# Side-chain changes in a minibinder against the copper chaperone PCu(A)C

The target is the copper chaperone PCu(A)C from Alphaproteobacteria.

Target sequence: MIRPFLLGAALALVPASLSFAESPKPAAVQVAGLTLSDAFTRATLPGAPVAGGFVTISNAGSADDRLIGGKADFATEVQVHEMALQGDVMKMRELPDGLPIPAGQTVVLKPGSYHVMFMGLTRPLTEGETVDVTLTFEKAGDVALKMAVIAPGKAHMGAGKPMGMAAPASN

Starting binder: QDPNASELIIAKIIEDGKIVWEFTFKNKNGKTYVAKVDESGNVIEFDPLPKEDRKIFIKNAYFFNSEYPNPQLPKLIEFFESLQ

Computed backbone of the complex, before any changes:
């Protein structure tokens, strides 16, 4: 059961530590009992087909809601995804029915966990810019927000000298 | 749980005393495809992935690599892109 091939070049990108105090961070947005805060995406290499989006969503309302998608002028589609990391195993899957945002709870979309995925990028995202994103909720509808584009991360866990699982870069 | 959602699982395993990166892709119909890449970046095993499933795998793999870089993943992407 051996299928030979192929050498290729490797590119390494890692999550970076984020400091909101060092660049203008987007203000929180409140709509229909939801508060969306700490929104960011990452700078991309030219030709990257996708990018992740991250945000904290607090639901102070009395009714459950659900993040079901979104749109952005730099992407052809926005999907909701889950990533899980446990030791040396990493799993990522699409949530086609979206992500529940229960009443009275805060749901955090962050690297290594829930995120939105901007698919079919039509341009690169450049560190230091702020991009406009619309997230779509089942009850609240379309919610416009801004996301900071932060630096790409450094290589870690899978790039030669892993340091720890959910930590920033390996070495 | 969504039985129609695609999944990508990446695991570092030990086979015959050597590190091997195992990539498990589950398509939207629930079919599972496995590829293995050794420490040198050689694809040592793979299940043939249909063209449409290859496109989805490659997009998921790019996102994964942008957040958690793995030097074997670009080599697998390149391998799948070279197939007809």
């Amino acid at each position: 059961m051996i299928r030979p091939f192929l050498l290729g070049a490797a590119l390494a990108l890692v999550p970076a530590s984020l400091s909101f105090a060092e660049s203008p961070k987007p203000a929180a947005v409140q709509v229909a009992g939801l508060t969306l805060s700490d929104a960011f995406t990452r700078a991309t290499l030219p030709g990257a087909p996708v990018a992740g989006g991250f945000v904290t969503i607090s639901n102070a309302g009395s009714a459950d809601d659900r993040l079901i998608g979104g749109k952005a002028d730099f992407a052809t589609e926005v999907q909701v995804h889950e990533m899980a990391l446990q030791g040396d195993v990493m799993k990522m899957r699409e949530l086609p029915d979206g992500l529940p945002i229960p009443a009275g709870q805060t749901v955090v979309l962050k690297p290594g966990s829930y995120h939105v995925m901007f698919m079919g990028l039509t341009r690169p995202l450049t560190e230091g810019e702020t991009v406009d994103v619309t997230l779509t909720f089942e009850k609240a509808g379309d919610v416009a927000l801004k996301m900071a584009v932060i630096a790409p991360g450094k290589a870690h866990m899978g790039a030669g000298k892993p340091m720890g699982m959910a930590a920033p870069a390996s070495n | 749980q969504d039985p129609n959602a695609s999944e990508l699982i990446i695991a570092k395993i030990i086979e015959d005393g050597k590190i091997v990166w195992e990539f498990t892709f589950k398509n939207k119909n629930g079919k599972t495809y496995v590829a293995k890449v050794d420490e040198s970046g050689n694809v040592i095993e793979f299940d043939p992935l249909p063209k449409e499933d290859r496109k989805i795998f490659i997009k998921n793999a790019y996102f994964f690599n942008s957040e958690y870089p793995n030097p074997q993943l670009p080599k697998l992407i390149e391998f799948f892109e070279s197939l007809q």

All structures and outcomes here are computed predictions, with no experiment to support them.

## Leu8Phe + Phe64Lys

Leu8, in the binder's first strand, forms a backbone hydrogen bond with target Met92. Phe64, in its first helix, rests against target Met83 and Met90. Changing both is predicted to weaken binding, so the starting design remains the running best.

The variant cannot be placed reliably on the target. Burying a charged lysine among methionines is a plausible cause, although the two changes cannot be judged separately.

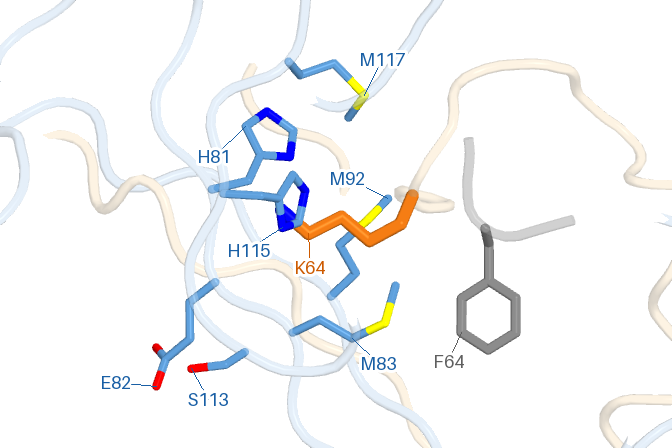
Phe64Lys is overlaid on the earlier pose near target Met83 and Met92, with the old side chain gray, the new one orange and target residues blue. These views use one predicted model apiece and draw its polar contacts as dashes; only those that persist from model to model count as bonds in the text.

## Lys59Met

Lys59, in the binder's first helix, lies against target Met119. Methionine here is expected to help, and the change is kept.

The binder shifts, and Met59 touches target Val50 as well as Met119. An uncharged chain probably suits these nonpolar neighbors better.

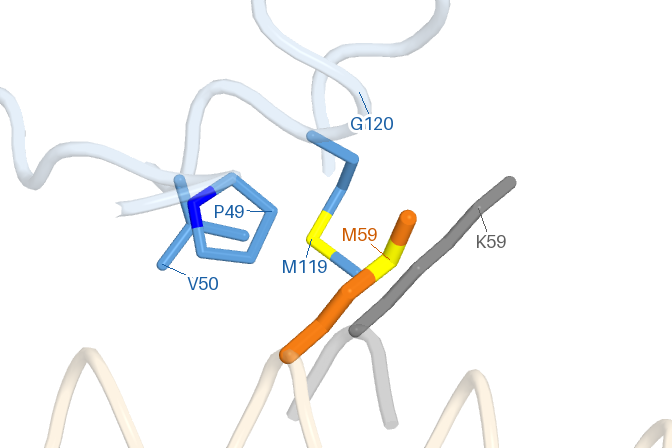
Lys59Met is shown with target Pro49, Val50, Met119 and Gly120.

## Phe64Met

In the running best, binder Phe64 contacts target Met83, Met90 and Met92. The methionine design is far superior by the score and becomes the running best.

Met64 keeps those partners and adds target Lys91. The pose adjusts, and binder Lys28 gains a salt bridge to target Glu94. A flexible hydrophobic chain may fit this methionine cluster better than a rigid ring.

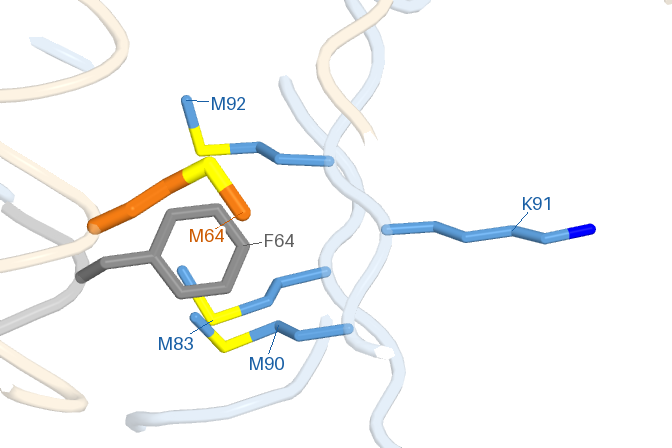
Phe64Met appears among target Met83, Met90, Lys91 and Met92.

## Glu67Asn

Glu67, at the end of the binder's first helix, forms a salt bridge with target Arg42. Asparagine is predicted to weaken binding greatly and is not kept.

Asn67 touches target Met83 instead. The shorter, neutral side chain seems to offer little in exchange for the lost contact with Arg42.

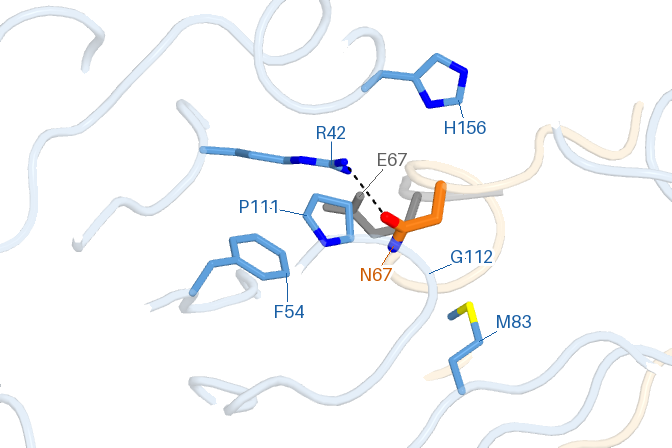
Glu67Asn is shown near target Arg42, Phe54 and Met83.

## Asp2Phe

Asp2, in the binder's N-terminal loop, touches target Pro96 and lies near the like charge of target Asp97. Phenylalanine leaves predicted binding about the same, and the running best stands.

Phe2 still contacts Pro96. Removing the charge may matter little because solvent screens repulsion at the edge of an interface.

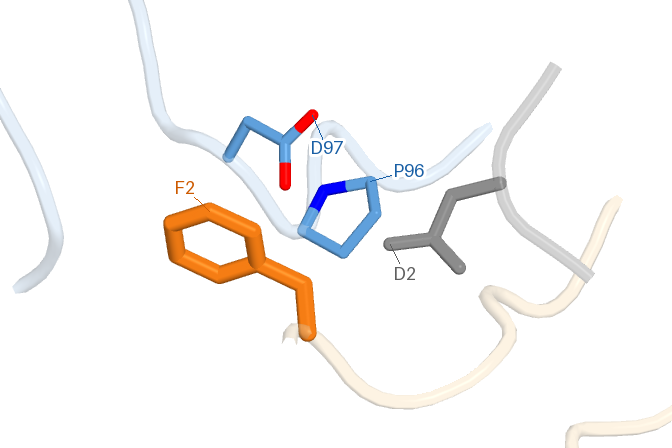
Asp2Phe is shown beside target Pro96 and Asp97, with the old binder overlaid on the new pose.

## Glu67Gln + Glu78Gln

Binder Glu67 pairs with target Arg42, while Glu78, in the binder's second helix, has no lasting target contact. With both changed to glutamine, the design is about level by the score and is set aside.

Gln67 trades Arg42 for target Met83, Gln78 still has no steady partner, and binder Phe63 gains target Val50. The salt bridge therefore appears dispensable in this design. Glutamine may fare better than asparagine because it preserves glutamate's length, though the change at 78 could also contribute.

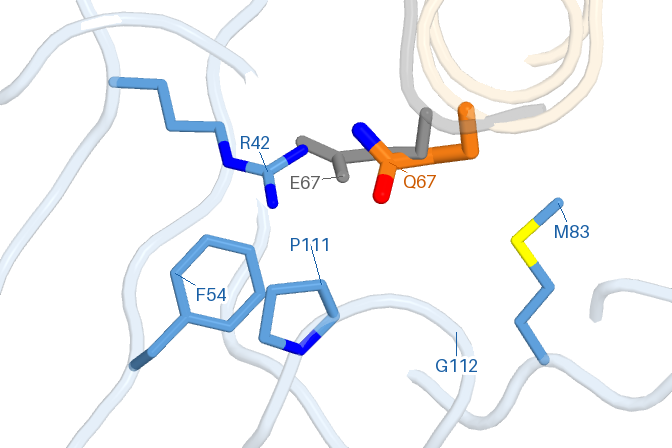
Glu67Gln is drawn with target Arg42, Phe54 and Met83.

## Glu67Ile

This change replaces the same binder glutamate, the partner of target Arg42, with a branched hydrophobic residue. It is expected to hurt, so Glu67 stays.

Ile67 touches target Pro111 and the binder moves. Its Asp2 and Ala5 leave target Pro96, while its N-terminal segment makes new contacts with target Val89, Met92 and Arg93. Taken together, the variants suggest that position 67 prefers a long, polar side chain.

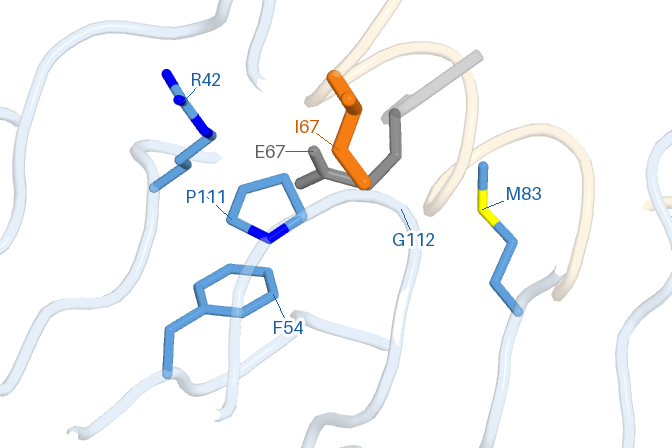
Glu67Ile appears near target Arg42, Pro111 and Gly112.

## Tyr62Arg + Ser66Glu

In the binder's first helix, Tyr62 lies against target Ala48 and Pro49, and Ser66 against target His156. The pair of changes makes little difference to predicted binding and is not carried forward.

Arg62 retains only Pro49, and Glu66 just grazes His156. As the pose shifts, binder Met59 loses target Val50. These contacts may be minor, or their loss may be offset in ways that are not apparent.

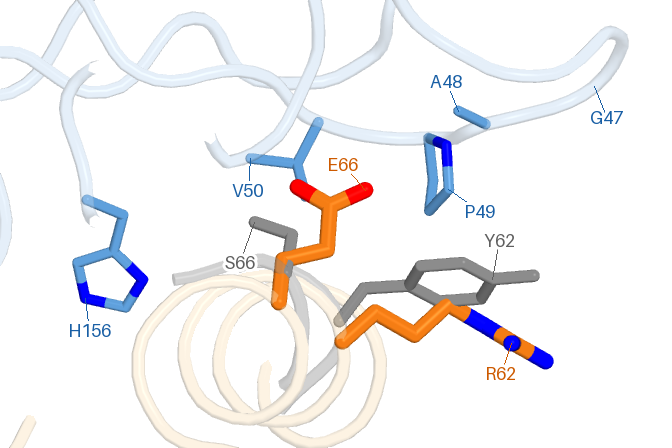
Tyr62Arg + Ser66Glu is shown with target Ala48, Pro49 and His156.

## Tyr62Arg

Here binder Tyr62, the neighbor of target Ala48 and Pro49, changes alone. The design roughly ties the running best by the score, and tyrosine is retained.

Arg62 again holds Pro49. Binder Ser66 gains a backbone hydrogen bond to target Ala155, and binder Pro69 meets target Lys154. Arginine's aliphatic stem can probably stand in for the ring against proline.

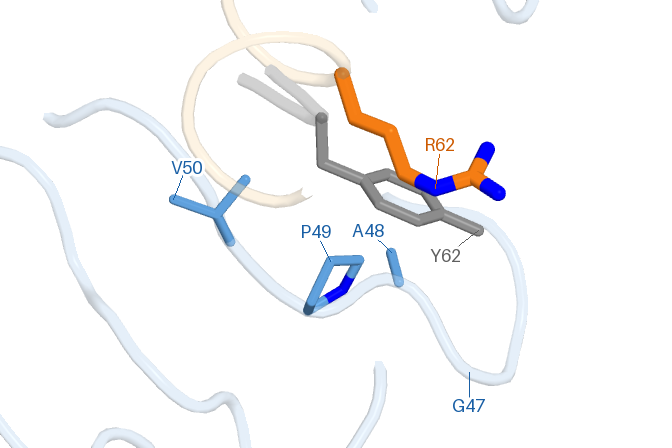
Tyr62Arg is drawn beside target Gly47, Ala48, Pro49 and Val50.

## Asp2Leu + Tyr62Glu

Binder Asp2 sits by target Pro96 and Asp97, and binder Tyr62 by target Ala48 and Pro49. These changes are expected neither to help nor to hurt overall, leaving the running best in place.

Leu2 only brushes Pro96, Glu62 keeps Pro49, and binder Phe63 picks up target Val50. Position 62 seems to tolerate either charge, as a partly exposed site often does.

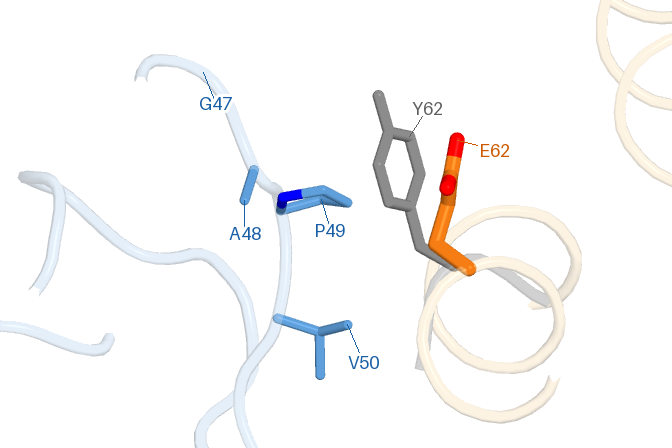
Tyr62Glu is shown with target Ala48, Pro49 and Val50.

## Leu8Lys

Binder Leu8 pairs with the target strand through a backbone hydrogen bond to Met92. The lysine design is inferior by the score and is dropped.

Lys8 makes the same bond, so the contacts do not explain the result. A charge may be poorly accommodated beside the paired strands.

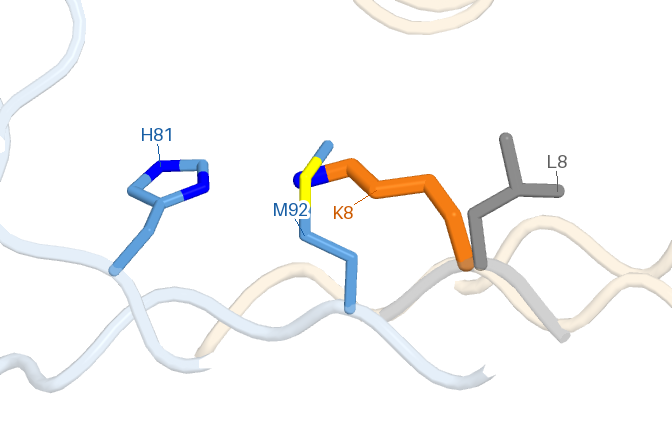
Leu8Lys appears next to target His81 and Met92.

## Glu7Lys + Tyr62Arg

Glu7, in the binder's first strand, lies against target Arg93, while binder Tyr62 touches target Ala48 and Pro49. Together the changes are predicted to weaken binding sharply, and neither is kept.

Lys7 still contacts Arg93, and Arg62 contacts Pro49. Because Tyr62Arg alone is about neutral, Glu7Lys is the likely cause. It puts positive charge beside target Arg93 and Lys91, the latter being Glu7's salt-bridge partner in the starting design.

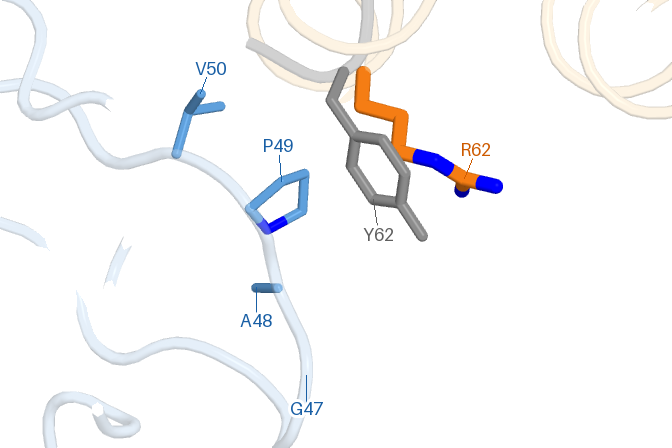
The Tyr62Arg change of this pair is shown near target Ala48 and Pro49.

## Ser6Val + Asn60Phe

Binder Ser6, just before the first strand, makes a backbone hydrogen bond with target Glu94. Binder Asn60, in the first helix, touches target Met92. This design is predicted to strengthen binding greatly and becomes the running best.

Val6 preserves the backbone bond, while Phe60 reaches across target His81, Met92 and Arg93. Binder Lys28 loses its salt bridge to Glu94, and binder Met59 loses a contact with target Pro49. Broader packing by the ring plausibly outweighs these losses, but valine's preference for an extended backbone may also contribute.

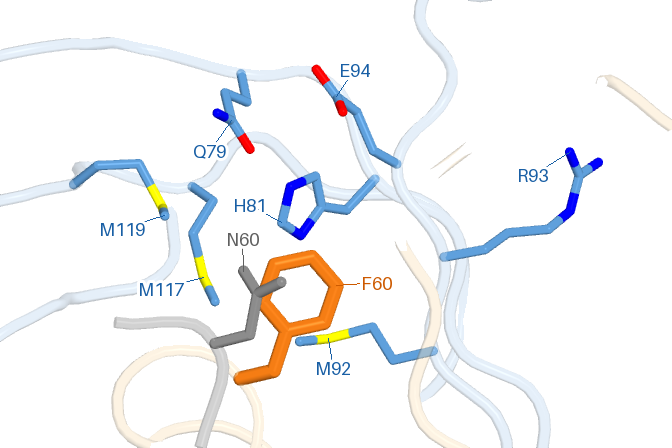
Asn60Phe is drawn among target His81, Met92 and Arg93.

## Leu73Ile + Pro74Ala

In the binder's second helix, Leu73 has no persistent target contact, and Pro74 only skims target Met157 and Met163. The two changes are expected to help, and both join the running best.

Ile73 lightly touches target Met90, Ala74 has no steady partner, and binder Tyr62 loses a contact with target Val50. These contacts hardly explain the gain. The pair may instead improve the helix or its packing within the binder.

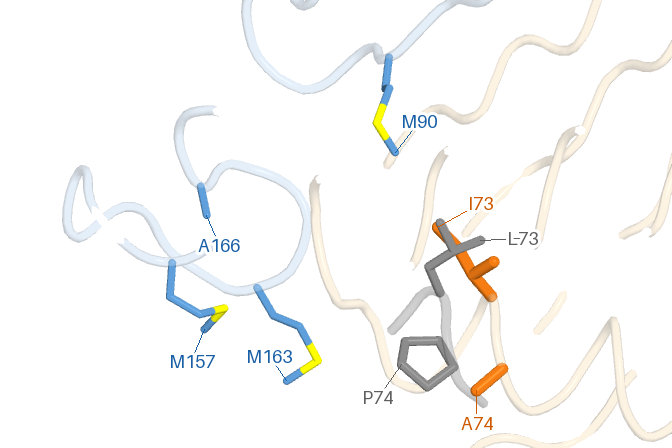
Leu73Ile + Pro74Ala is shown with target Met90, Met157 and Met163.

## Phe60Glu + Ile73Leu

Binder Phe60 covers target His81, Met92 and Arg93, and binder Ile73 grazes target Met90. By the score, the changed design is far inferior, so the running best holds.

Glu60 hydrogen-bonds to His81 and touches Met92 but loses Arg93. Leu73 makes no lasting contact, and binder Met59 regains target Pro49. The new hydrogen bond probably cannot repay the lost aromatic packing and the partial burial of a charge, although the reversion at 73 may share the blame.

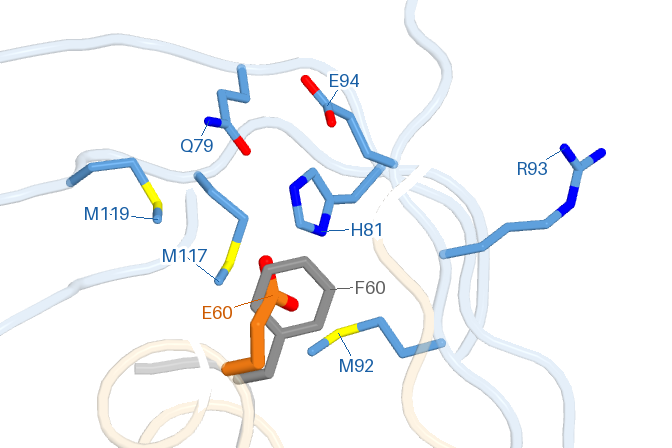
Phe60Glu appears with target His81, Met92 and Arg93.

## The overall best and what the target wants

The best design carries Ser6Val + Lys59Met + Asn60Phe + Phe64Met + Leu73Ile + Pro74Ala. It is far superior to the start by the score, and its interface is predicted with confidence.

Final binder: QDPNAVELIIAKIIEDGKIVWEFTFKNKNGKTYVAKVDESGNVIEFDPLPKEDRKIFIMFAYFMNSEYPNPQIAKLIEFFESLQ

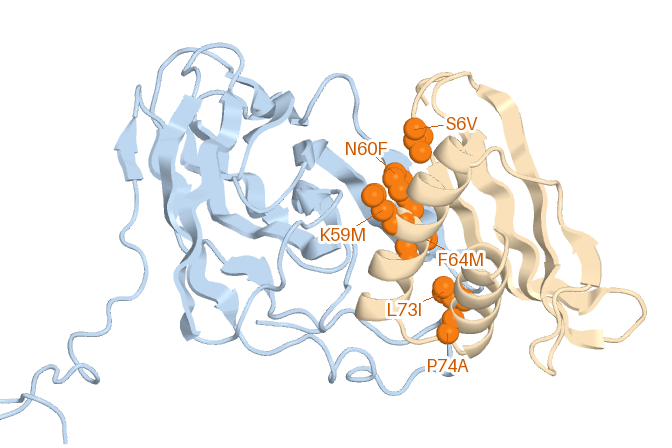
The final complex shows the target in pale blue, the binder in pale orange and the side chains that differ from the start as orange spheres.

The predictions favor a binder that pairs a strand with the target and lays a helix over its methionine-rich surface. Binder positions 6, 8, 10 and 12 make backbone hydrogen bonds to target Glu94, Met92, Met90 and Asp88. Along this strand, glutamate suits position 7, beside target Lys91 and Arg93, and leucine suits position 8.

On the helix, the models favor hydrophobic side chains matched to each site: methionine at 59 against target Val50 and Met119, phenylalanine at 60 over target His81 and Met92, and flexible methionine at 64 in the methionine cluster. Binder Phe63 and Tyr68 also cover this surface, though neither is varied. Position 67, near target Arg42, does best with a long, polar side chain. Binder Val6, Phe60, Ile73 and Ala74 have support only from paired changes, while positions 2 and 62 tolerate varied chemistry.

The predictions argue against lysine at 7 or 8, asparagine or isoleucine at 67 and, less certainly, charged side chains at 60 or 64.